The target is a tail protein from a viral metagenome, or possibly one domain of it. Its site is a patch of strands and adjoining loops rich in threonine, alanine and isoleucine.

Target sequence: MATYQIGETVICSITVKDSDGALQNAATSMNVAISRYFPAASIIVAGTTAMTGGGSAGAYSYDFASAGNIAGKYRITYTAVDGTRTTIQDDEFELD

Starting antibody Fv: VH: QVQLVQSGAEVKKPGSSVKVSCKASGGSIRFHYISWVRQAPGQGLEWMGGIFQLLGLANYAQKFQGRVTITADESTSTAYMELSSLRSEDTAVYYCARQPLGPKSSNALEIWGQGTMVTVSS VL: DIQMTQSPSTLSASVGDRVTITCRASQSIYDNLAWYQQKPGKAPKLLIYKASTLQSGVPSRFSGSGSGTEFTLTISSLQPDDFATYYCQQDYNAIYTFGGGTKVEIK

Folding the sequences together gives this model.
Amino acid sequence: MATYQIGETVICSITVKDSDGALQNAATSMNVAISRYFPAASIIVAGTTAMTGGGSAGAYSYDFASAGNIAGKYRITYTAVDGTRTTIQDDEFELD
Amino acid sequence: QVQLVQSGAEVKKPGSSVKVSCKASGGSIRFHYISWVRQAPGQGLEWMGGIFQLLGLANYAQKFQGRVTITADESTSTAYMELSSLRSEDTAVYYCARQPLGPKSSNALEIWGQGTMVTVSS
Amino acid sequence: DIQMTQSPSTLSASVGDRVTITCRASQSIYDNLAWYQQKPGKAPKLLIYKASTLQSGVPSRFSGSGSGTEFTLTISSLQPDDFATYYCQQDYNAIYTFGGGTKVEIK
Repeated sequence: MATYQIGETVICSITVKDSDGALQNAATSMNVAISRYFPAASIIVAGTTAMTGGGSAGAYSYDFASAGNIAGKYRITYTAVDGTRTTIQDDEFELD
Repeated sequence: QVQLVQSGAEVKKPGSSVKVSCKASGGSIRFHYISWVRQAPGQGLEWMGGIFQLLGLANYAQKFQGRVTITADESTSTAYMELSSLRSEDTAVYYCARQPLGPKSSNALEIWGQGTMVTVSS
Repeated sequence: DIQMTQSPSTLSASVGDRVTITCRASQSIYDNLAWYQQKPGKAPKLLIYKASTLQSGVPSRFSGSGSGTEFTLTISSLQPDDFATYYCQQDYNAIYTFGGGTKVEIK
């Protein structure tokens, strides 16, 4: 779990691959949510927030400006939509 | 195309509670952030709170913290807003709203329910 | 919660006038601002998102500008259909807030 100081930009990154493990773009959308789960649960970035990318081999990112948030443990939730299929993947970081 | 259909108008007494429903026709609510917005007669829009059903987490505007509970039921594609300890100032039209999940780089509220009038009178 | 201050609260204008409405955020929201139009008895209608991007089906006489803390909605030549109340709203974080609204009335 990476640790950042409040005020830093947290770069949320993910790479999308097909069933053969080859890099591919999400066909419909790539979205991100950020939530804090400690010390108290809260939604920070709404889960319909679109990520930037898809131009180079399925790479997507979102720059999270952490200023104004409290110290704690945060979850990143990635949602990839490809037609009728939806894939969810999580990551975590800590703010000090 | 998703539509948000809300429950019908209600008349309530002070001190009671109201629970308004918002059903998403033609789609799931699992991956969406459903907002509740109210408007008292002749007044502006007030965001009350929202729910991100995938995580089961709700946020509330500071003004409504402690009186509003927002929940959802994925099996019926329905979100709910319950406001307790009603006062005459809570007389308003209550809207649900959301954005579609997609490639837009915006969380703007594109899709709105028709509104539910709640009248609080003695 | 991020405070959104909208001005003016009421504006009298004639058909053909250039109308400008302003919105100020209590902290930087970057370009995460939307504008809505509302007519009596109806739900709000999205006009502009990401500060300056016109929603599909919205006439080109509407435009938005600004970033950071100051934002502007402009109607280049007011039409009869544009007499309505306008709201700004920040969607920078998951606790949304609206401005107080601007009622555009016929002069």

Every structure here is computed, and every outcome is inferred from those models without measurement. Antibody residues carry HC (heavy chain) or LC (light chain), while unlabelled residues are the target's. Numbering is sequential along each chain. Each step edits the parent, the best design so far.

What does HC L54A + HC N59S + LC N93I do? HC L54 rests on I88, HC N59 hydrogen-bonds to S42 and the I43 backbone, and LC N93 grazes I44.

Result: Predicted affinity decreases. LC I93 reaches F64, but HC A54 leaves I88 and HC S59 drops the S42 bond. Both shortened side chains probably lack the reach.

How does HC F31W + HC N59W + HC Q99L fare? HC F31 covers T79, T86 and I88, HC N59 bonds to S42 and I43, and HC Q99 bonds to T48.

Result: It is predicted to be very damaging. The antibody cannot be placed reliably, so crowding and lost hydrogen bonds are only possible explanations.

What about HC L54F + HC L57I, whose leucines lie against I88 and I43, respectively?

Result: The pair scores far below the parent. Both positions stay hydrophobic, so shape may matter, but the pose is too uncertain to tell.

What follows from HC F31L + HC F52M? The first ring covers T79, T86 and I88, the second A33, I43 and G47.

Result: Predicted affinity increases, and this becomes the parent. HC L31 keeps T79 and T86, HC M52 keeps G47, and HC L55 now settles onto A33, I43 and T77. Slimmer side chains may make room for that neighbour, though neither edit is tested alone.

How does HC R30I + HC Q99N + LC Y96M compare? HC Q99 bonds to T48, while HC R30 skims I88 and LC Y96 skims A46.

Result: It is predicted to be harmful. HC N99 retains the bond, but both glancing contacts fade, LC Y30 leaves A65 and LC A94 leaves A46. Weaker light-chain support may be responsible.

What happens with HC R30M + HC S105W + HC N107M? The first two brush I88 and A50, respectively, and HC N107 hydrogen-bonds to T48 and T49.

Result: Predicted affinity decreases sharply. The antibody adopts another pose, with HC W105 against residues including I14, M30 and Q89, and HC M107 on T86, T87 and I88. The added hydrophobic bulk may not fit the original arrangement.

What comes of HC R30W + HC G102S, at positions that just reach I88 and S29, respectively?

Result: This step scores far below the parent. HC W30 lies on I88, and HC S102 meets S29 and bonds to N31, while LC A94 leaves A46. These contacts do not explain so large a drop.

And HC L57I + HC A58H + HC S106Y? HC L57 sits on I43, HC A58 grazes it, and HC S106 grazes T48.

Result: The combination is predicted to be very harmful, and no dependable pose emerges. That happens in both steps containing HC L57I, so branching near the backbone may fit poorly here, although other edits accompany it each time.

What does HC Y33F + HC N107V change? The tyrosine covers I43 and A46, and the asparagine bonds to T48 and T49.

Result: The pair is predicted to be tolerated, and the parent stays. HC F33 keeps both contacts, suggesting the hydroxyl is dispensable. HC V107 leans on T49, perhaps offsetting the lost bonds.

How about HC Y33L + HC G102K + HC S105T? HC Y33 covers I43 and A46, while the other two skim S29 and A50, respectively.

Result: Predicted affinity is about unchanged, so the edits are not kept. HC L33 holds only A46, and HC K102 finds no lasting partner. New packing, including HC M52 on A46 and HC L54 on T77, may balance the losses.

Where does HC Y33F + HC Q99T + LC Y30Q lead? HC Y33 lies on I43 and A46, HC Q99 bonds to T48, and LC Y30 rests on A65.

Result: It is predicted to be advantageous, and all three edits carry forward. HC F33 loosens, LC Q30 disengages, and HC T99 meets T48 without the bond. The benefit may come from the HC CDR3 loop resettling, since HC L101 gains N31 and T79 and the HC G102 backbone bonds to N31.

What does HC P100Q do alone, replacing a proline that lightly touches T48?

Result: It scores above the parent and replaces it. HC Q100 still only brushes T48, but HC L31 regains T79 and HC F33 regains I43 and A46, while the previous step's new loop contacts disappear. Removing proline's backbone constraint probably lets other residues seat better.

What is the effect of HC F33H + HC L54I + HC P103Q? HC F33 covers I43 and A46, HC L54 meets I88, and HC P103 grazes T28.

Result: Predicted affinity decreases greatly. HC H33 loses I43, HC I54 keeps I88, and HC Q103 makes only faint contacts. A polar ring may suit this hydrophobic spot poorly, but losing I43 is an incomplete explanation, since the tolerated HC L33 variant loses it too.

How does HC F33L + HC S105N turn out? The ring lies on I43 and A46, and the serine now hydrogen-bonds to N31.

Result: It is predicted to be damaging. HC L33 loosens, HC N105 merely skims T49 and A50, and HC S106 loses its backbone bonds to T48. As HC L33 is tolerated in an earlier combination, the disturbed loop may matter more.

What about HC M52F + HC N107D? The methionine touches G47, while the asparagine rests on A46 and bonds to T48 and T49.

Result: This scores below the parent, although HC D107 preserves those bonds. HC F52 spreads onto A33 and A46 as HC L55 loses A33 and I43, suggesting competition for space. Burying aspartate's charge could also carry a cost.

What does HC L31A + LC N93A + LC A94G bring? HC L31 covers T79 and T86, LC N93 brushes I44, and LC A94 sits on I43.

Result: It is predicted to be strongly harmful. HC A31 leaves both threonines, LC A93 still brushes I44, and LC G94 trades I43 packing for a backbone bond to I44. Lost hydrophobic coverage is a likely cause.

The best design is the parent formed by HC P100Q, with predicted affinity far above the start. It carries HC F31L + HC Y33F + HC F52M + HC Q99T + HC P100Q + LC Y30Q.

Final sequence: VH: QVQLVQSGAEVKKPGSSVKVSCKASGGSIRLHFISWVRQAPGQGLEWMGGIMQLLGLANYAQKFQGRVTITADESTSTAYMELSSLRSEDTAVYYCARTQLGPKSSNALEIWGQGTMVTVSS VL: DIQMTQSPSTLSASVGDRVTITCRASQSIQDNLAWYQQKPGKAPKLLIYKASTLQSGVPSRFSGSGSGTEFTLTISSLQPDDFATYYCQQDYNAIYTFGGGTKVEIK

The predictions favor a heavy-chain interface of medium-sized hydrophobic side chains: HC L31 on T79 and T86, HC M52 on G47, HC L54 on I88, HC L55 across A33, I43 and T77, and HC L57 on I43. HC F33 adds a nonpolar ring over I43 and A46, with LC A94 also supporting I43.

They also favor compact polar partners: HC N59 for the I43 backbone, HC T99 for T48, HC S105 for N31, and HC N107 for T48 and T49, though valine there appears tolerated. The HC S106 backbone also bonds to T48, and HC Q100 is preferred over proline.

Judging from combined edits, the models disfavor adding large aromatic rings, trimming contact leucines to alanine or swapping them for isoleucine, and replacing HC R30. Extra contacts alone do not ensure higher predicted affinity.

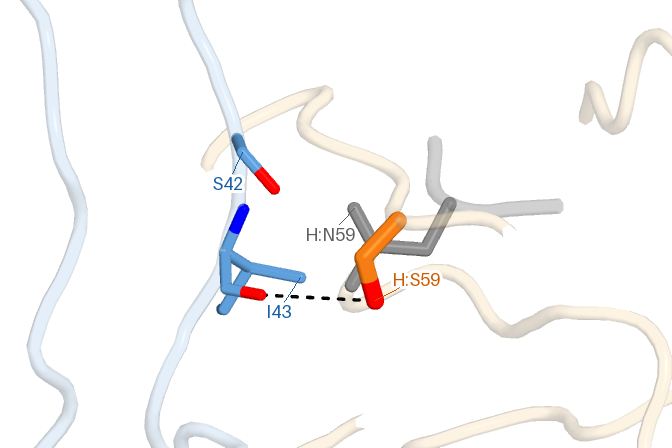
HC N59S beside S42 and I43, with the old side chain gray, the new one orange and target residues blue. These views use one predicted model apiece and draw its polar contacts as dashes; the discussion ignores those that don't recur across predictions.



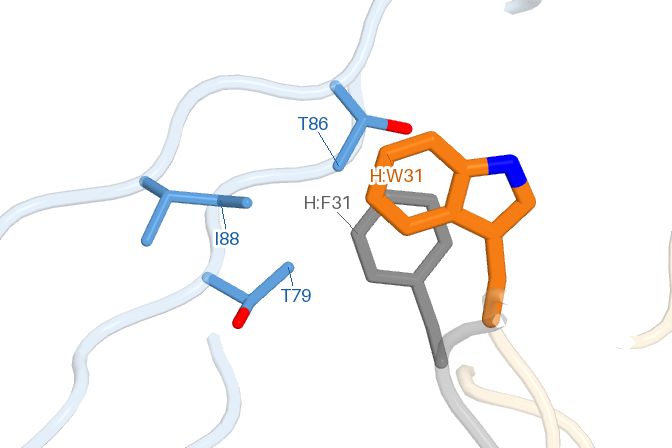
HC F31W beside T79, T86 and I88.



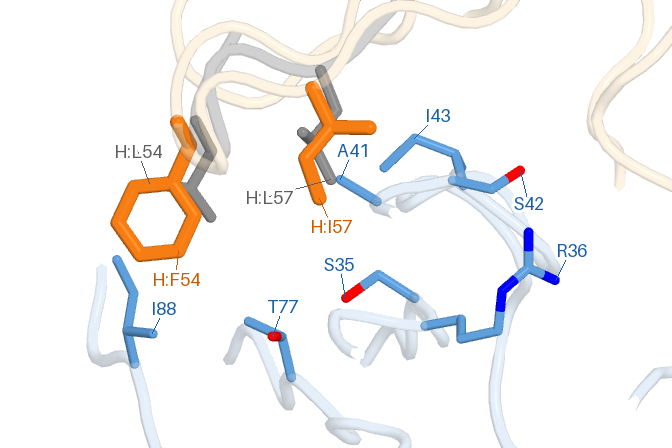
HC L54F + HC L57I with S42, I43, T77 and I88.



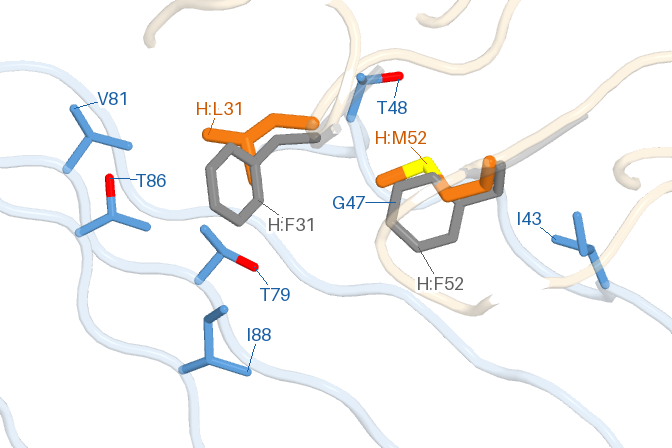
HC F31L + HC F52M with I43, G47, T79 and T86.



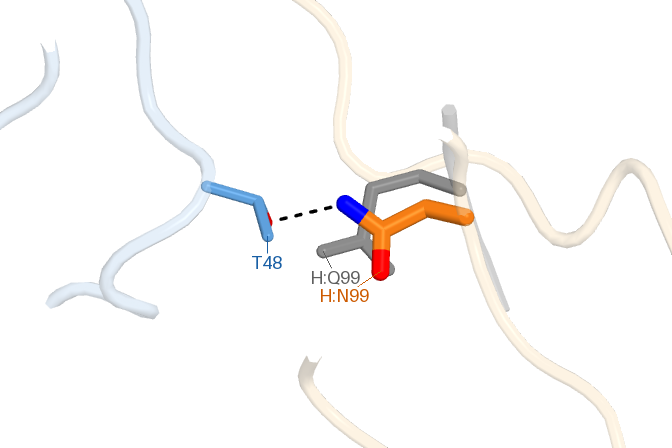
HC Q99N beside T48.



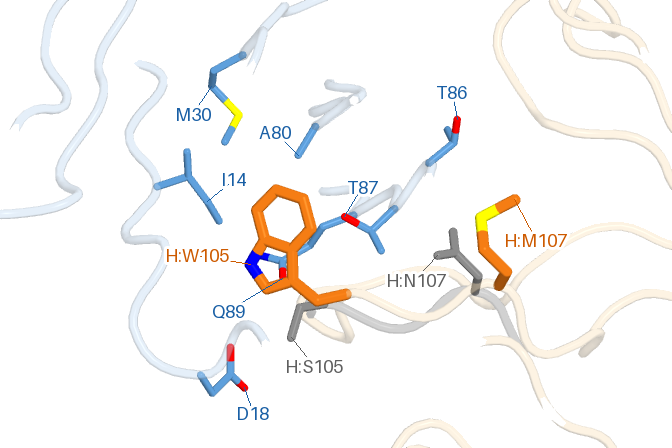
HC S105W + HC N107M near I14, T87 and Q89, with the old binder overlaid on the new pose.



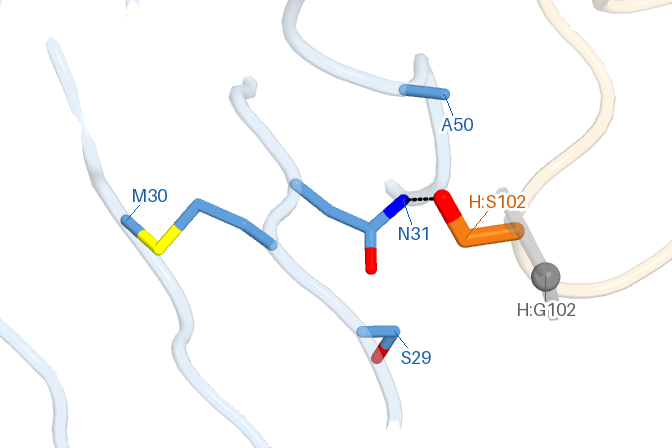
HC G102S beside S29 and N31.



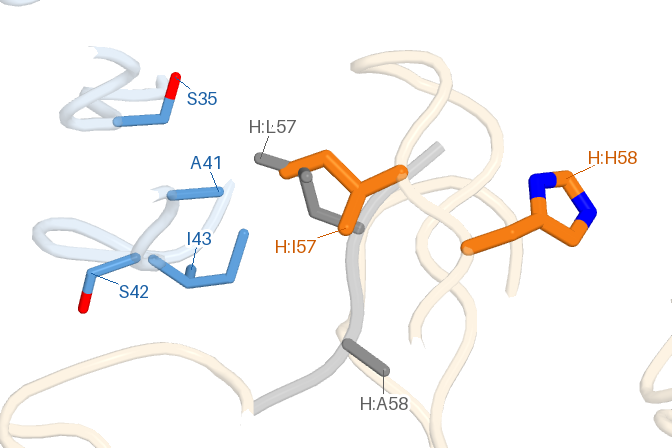
HC L57I + HC A58H near S42 and I43.



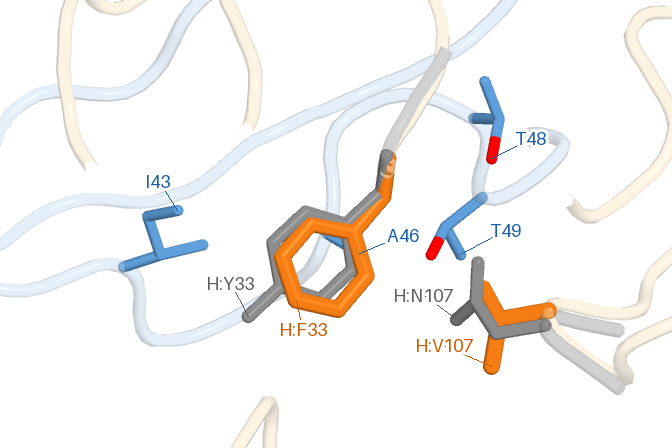
HC Y33F + HC N107V with I43, A46, T48 and T49.



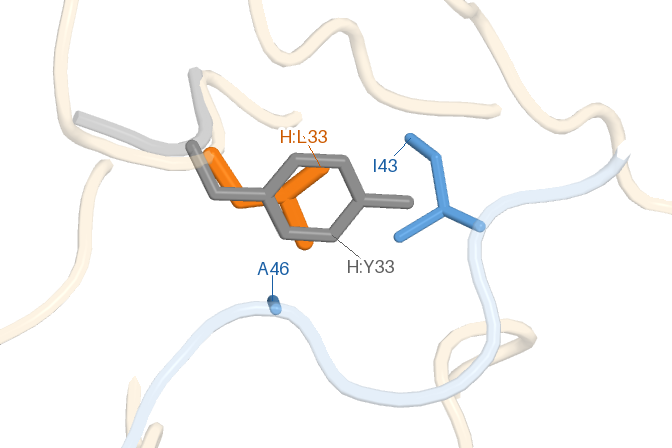
HC Y33L beside I43 and A46.



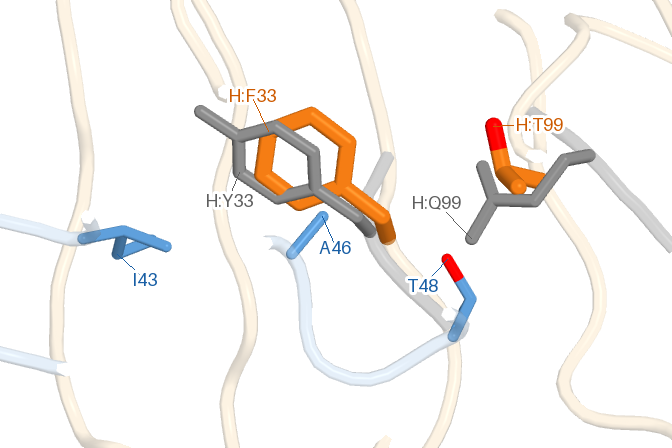
HC Y33F + HC Q99T with I43, A46 and T48.



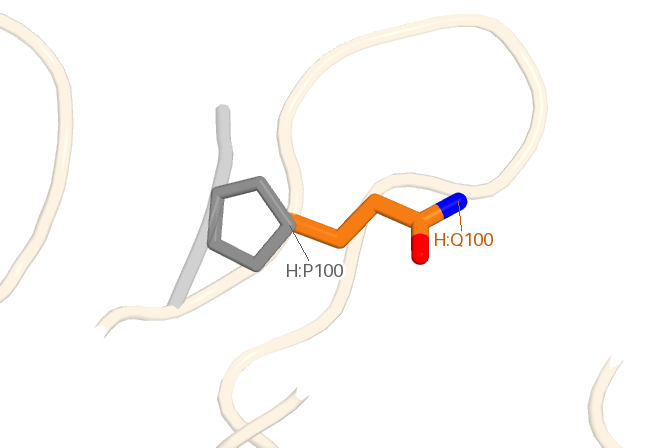
HC P100Q, with no target residue near enough to draw.



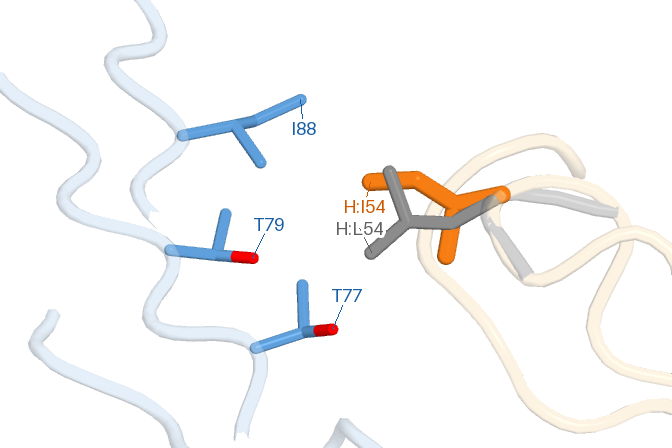
HC L54I beside T77, T79 and I88.



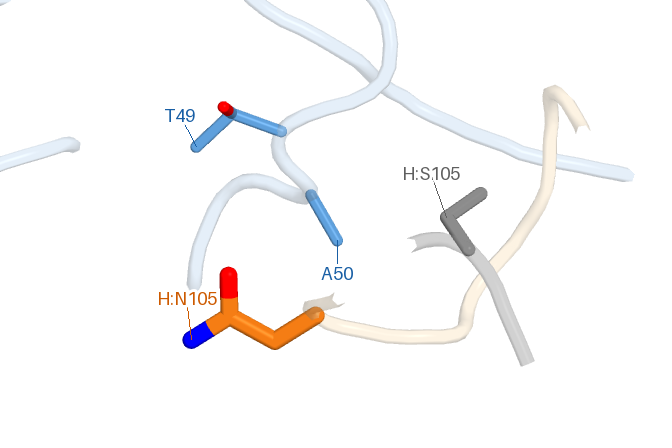
HC S105N near T49 and A50, with the old binder overlaid on the new pose.



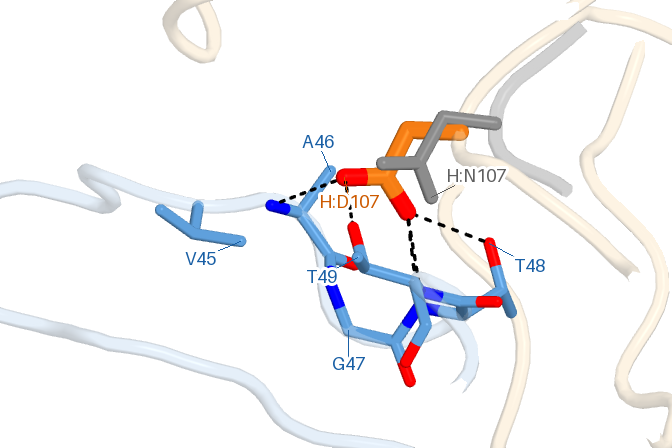
HC N107D beside A46, T48 and T49.



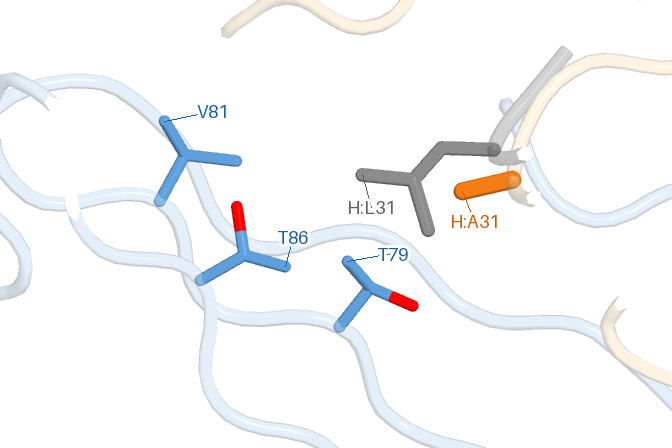
HC L31A with T79, V81 and T86.



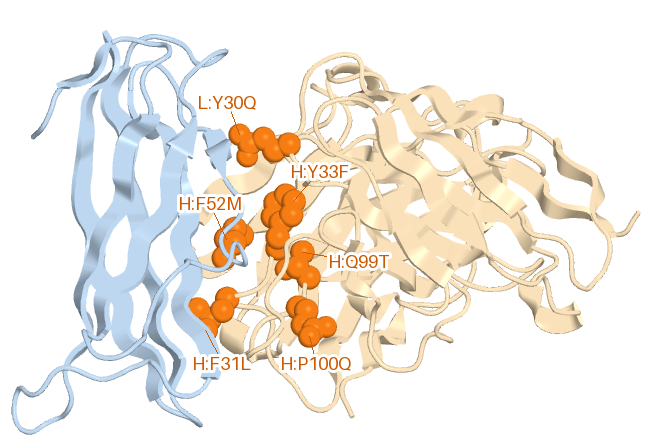
The final complex, with the target pale blue, the binder pale orange and side chains changed from the start as orange spheres.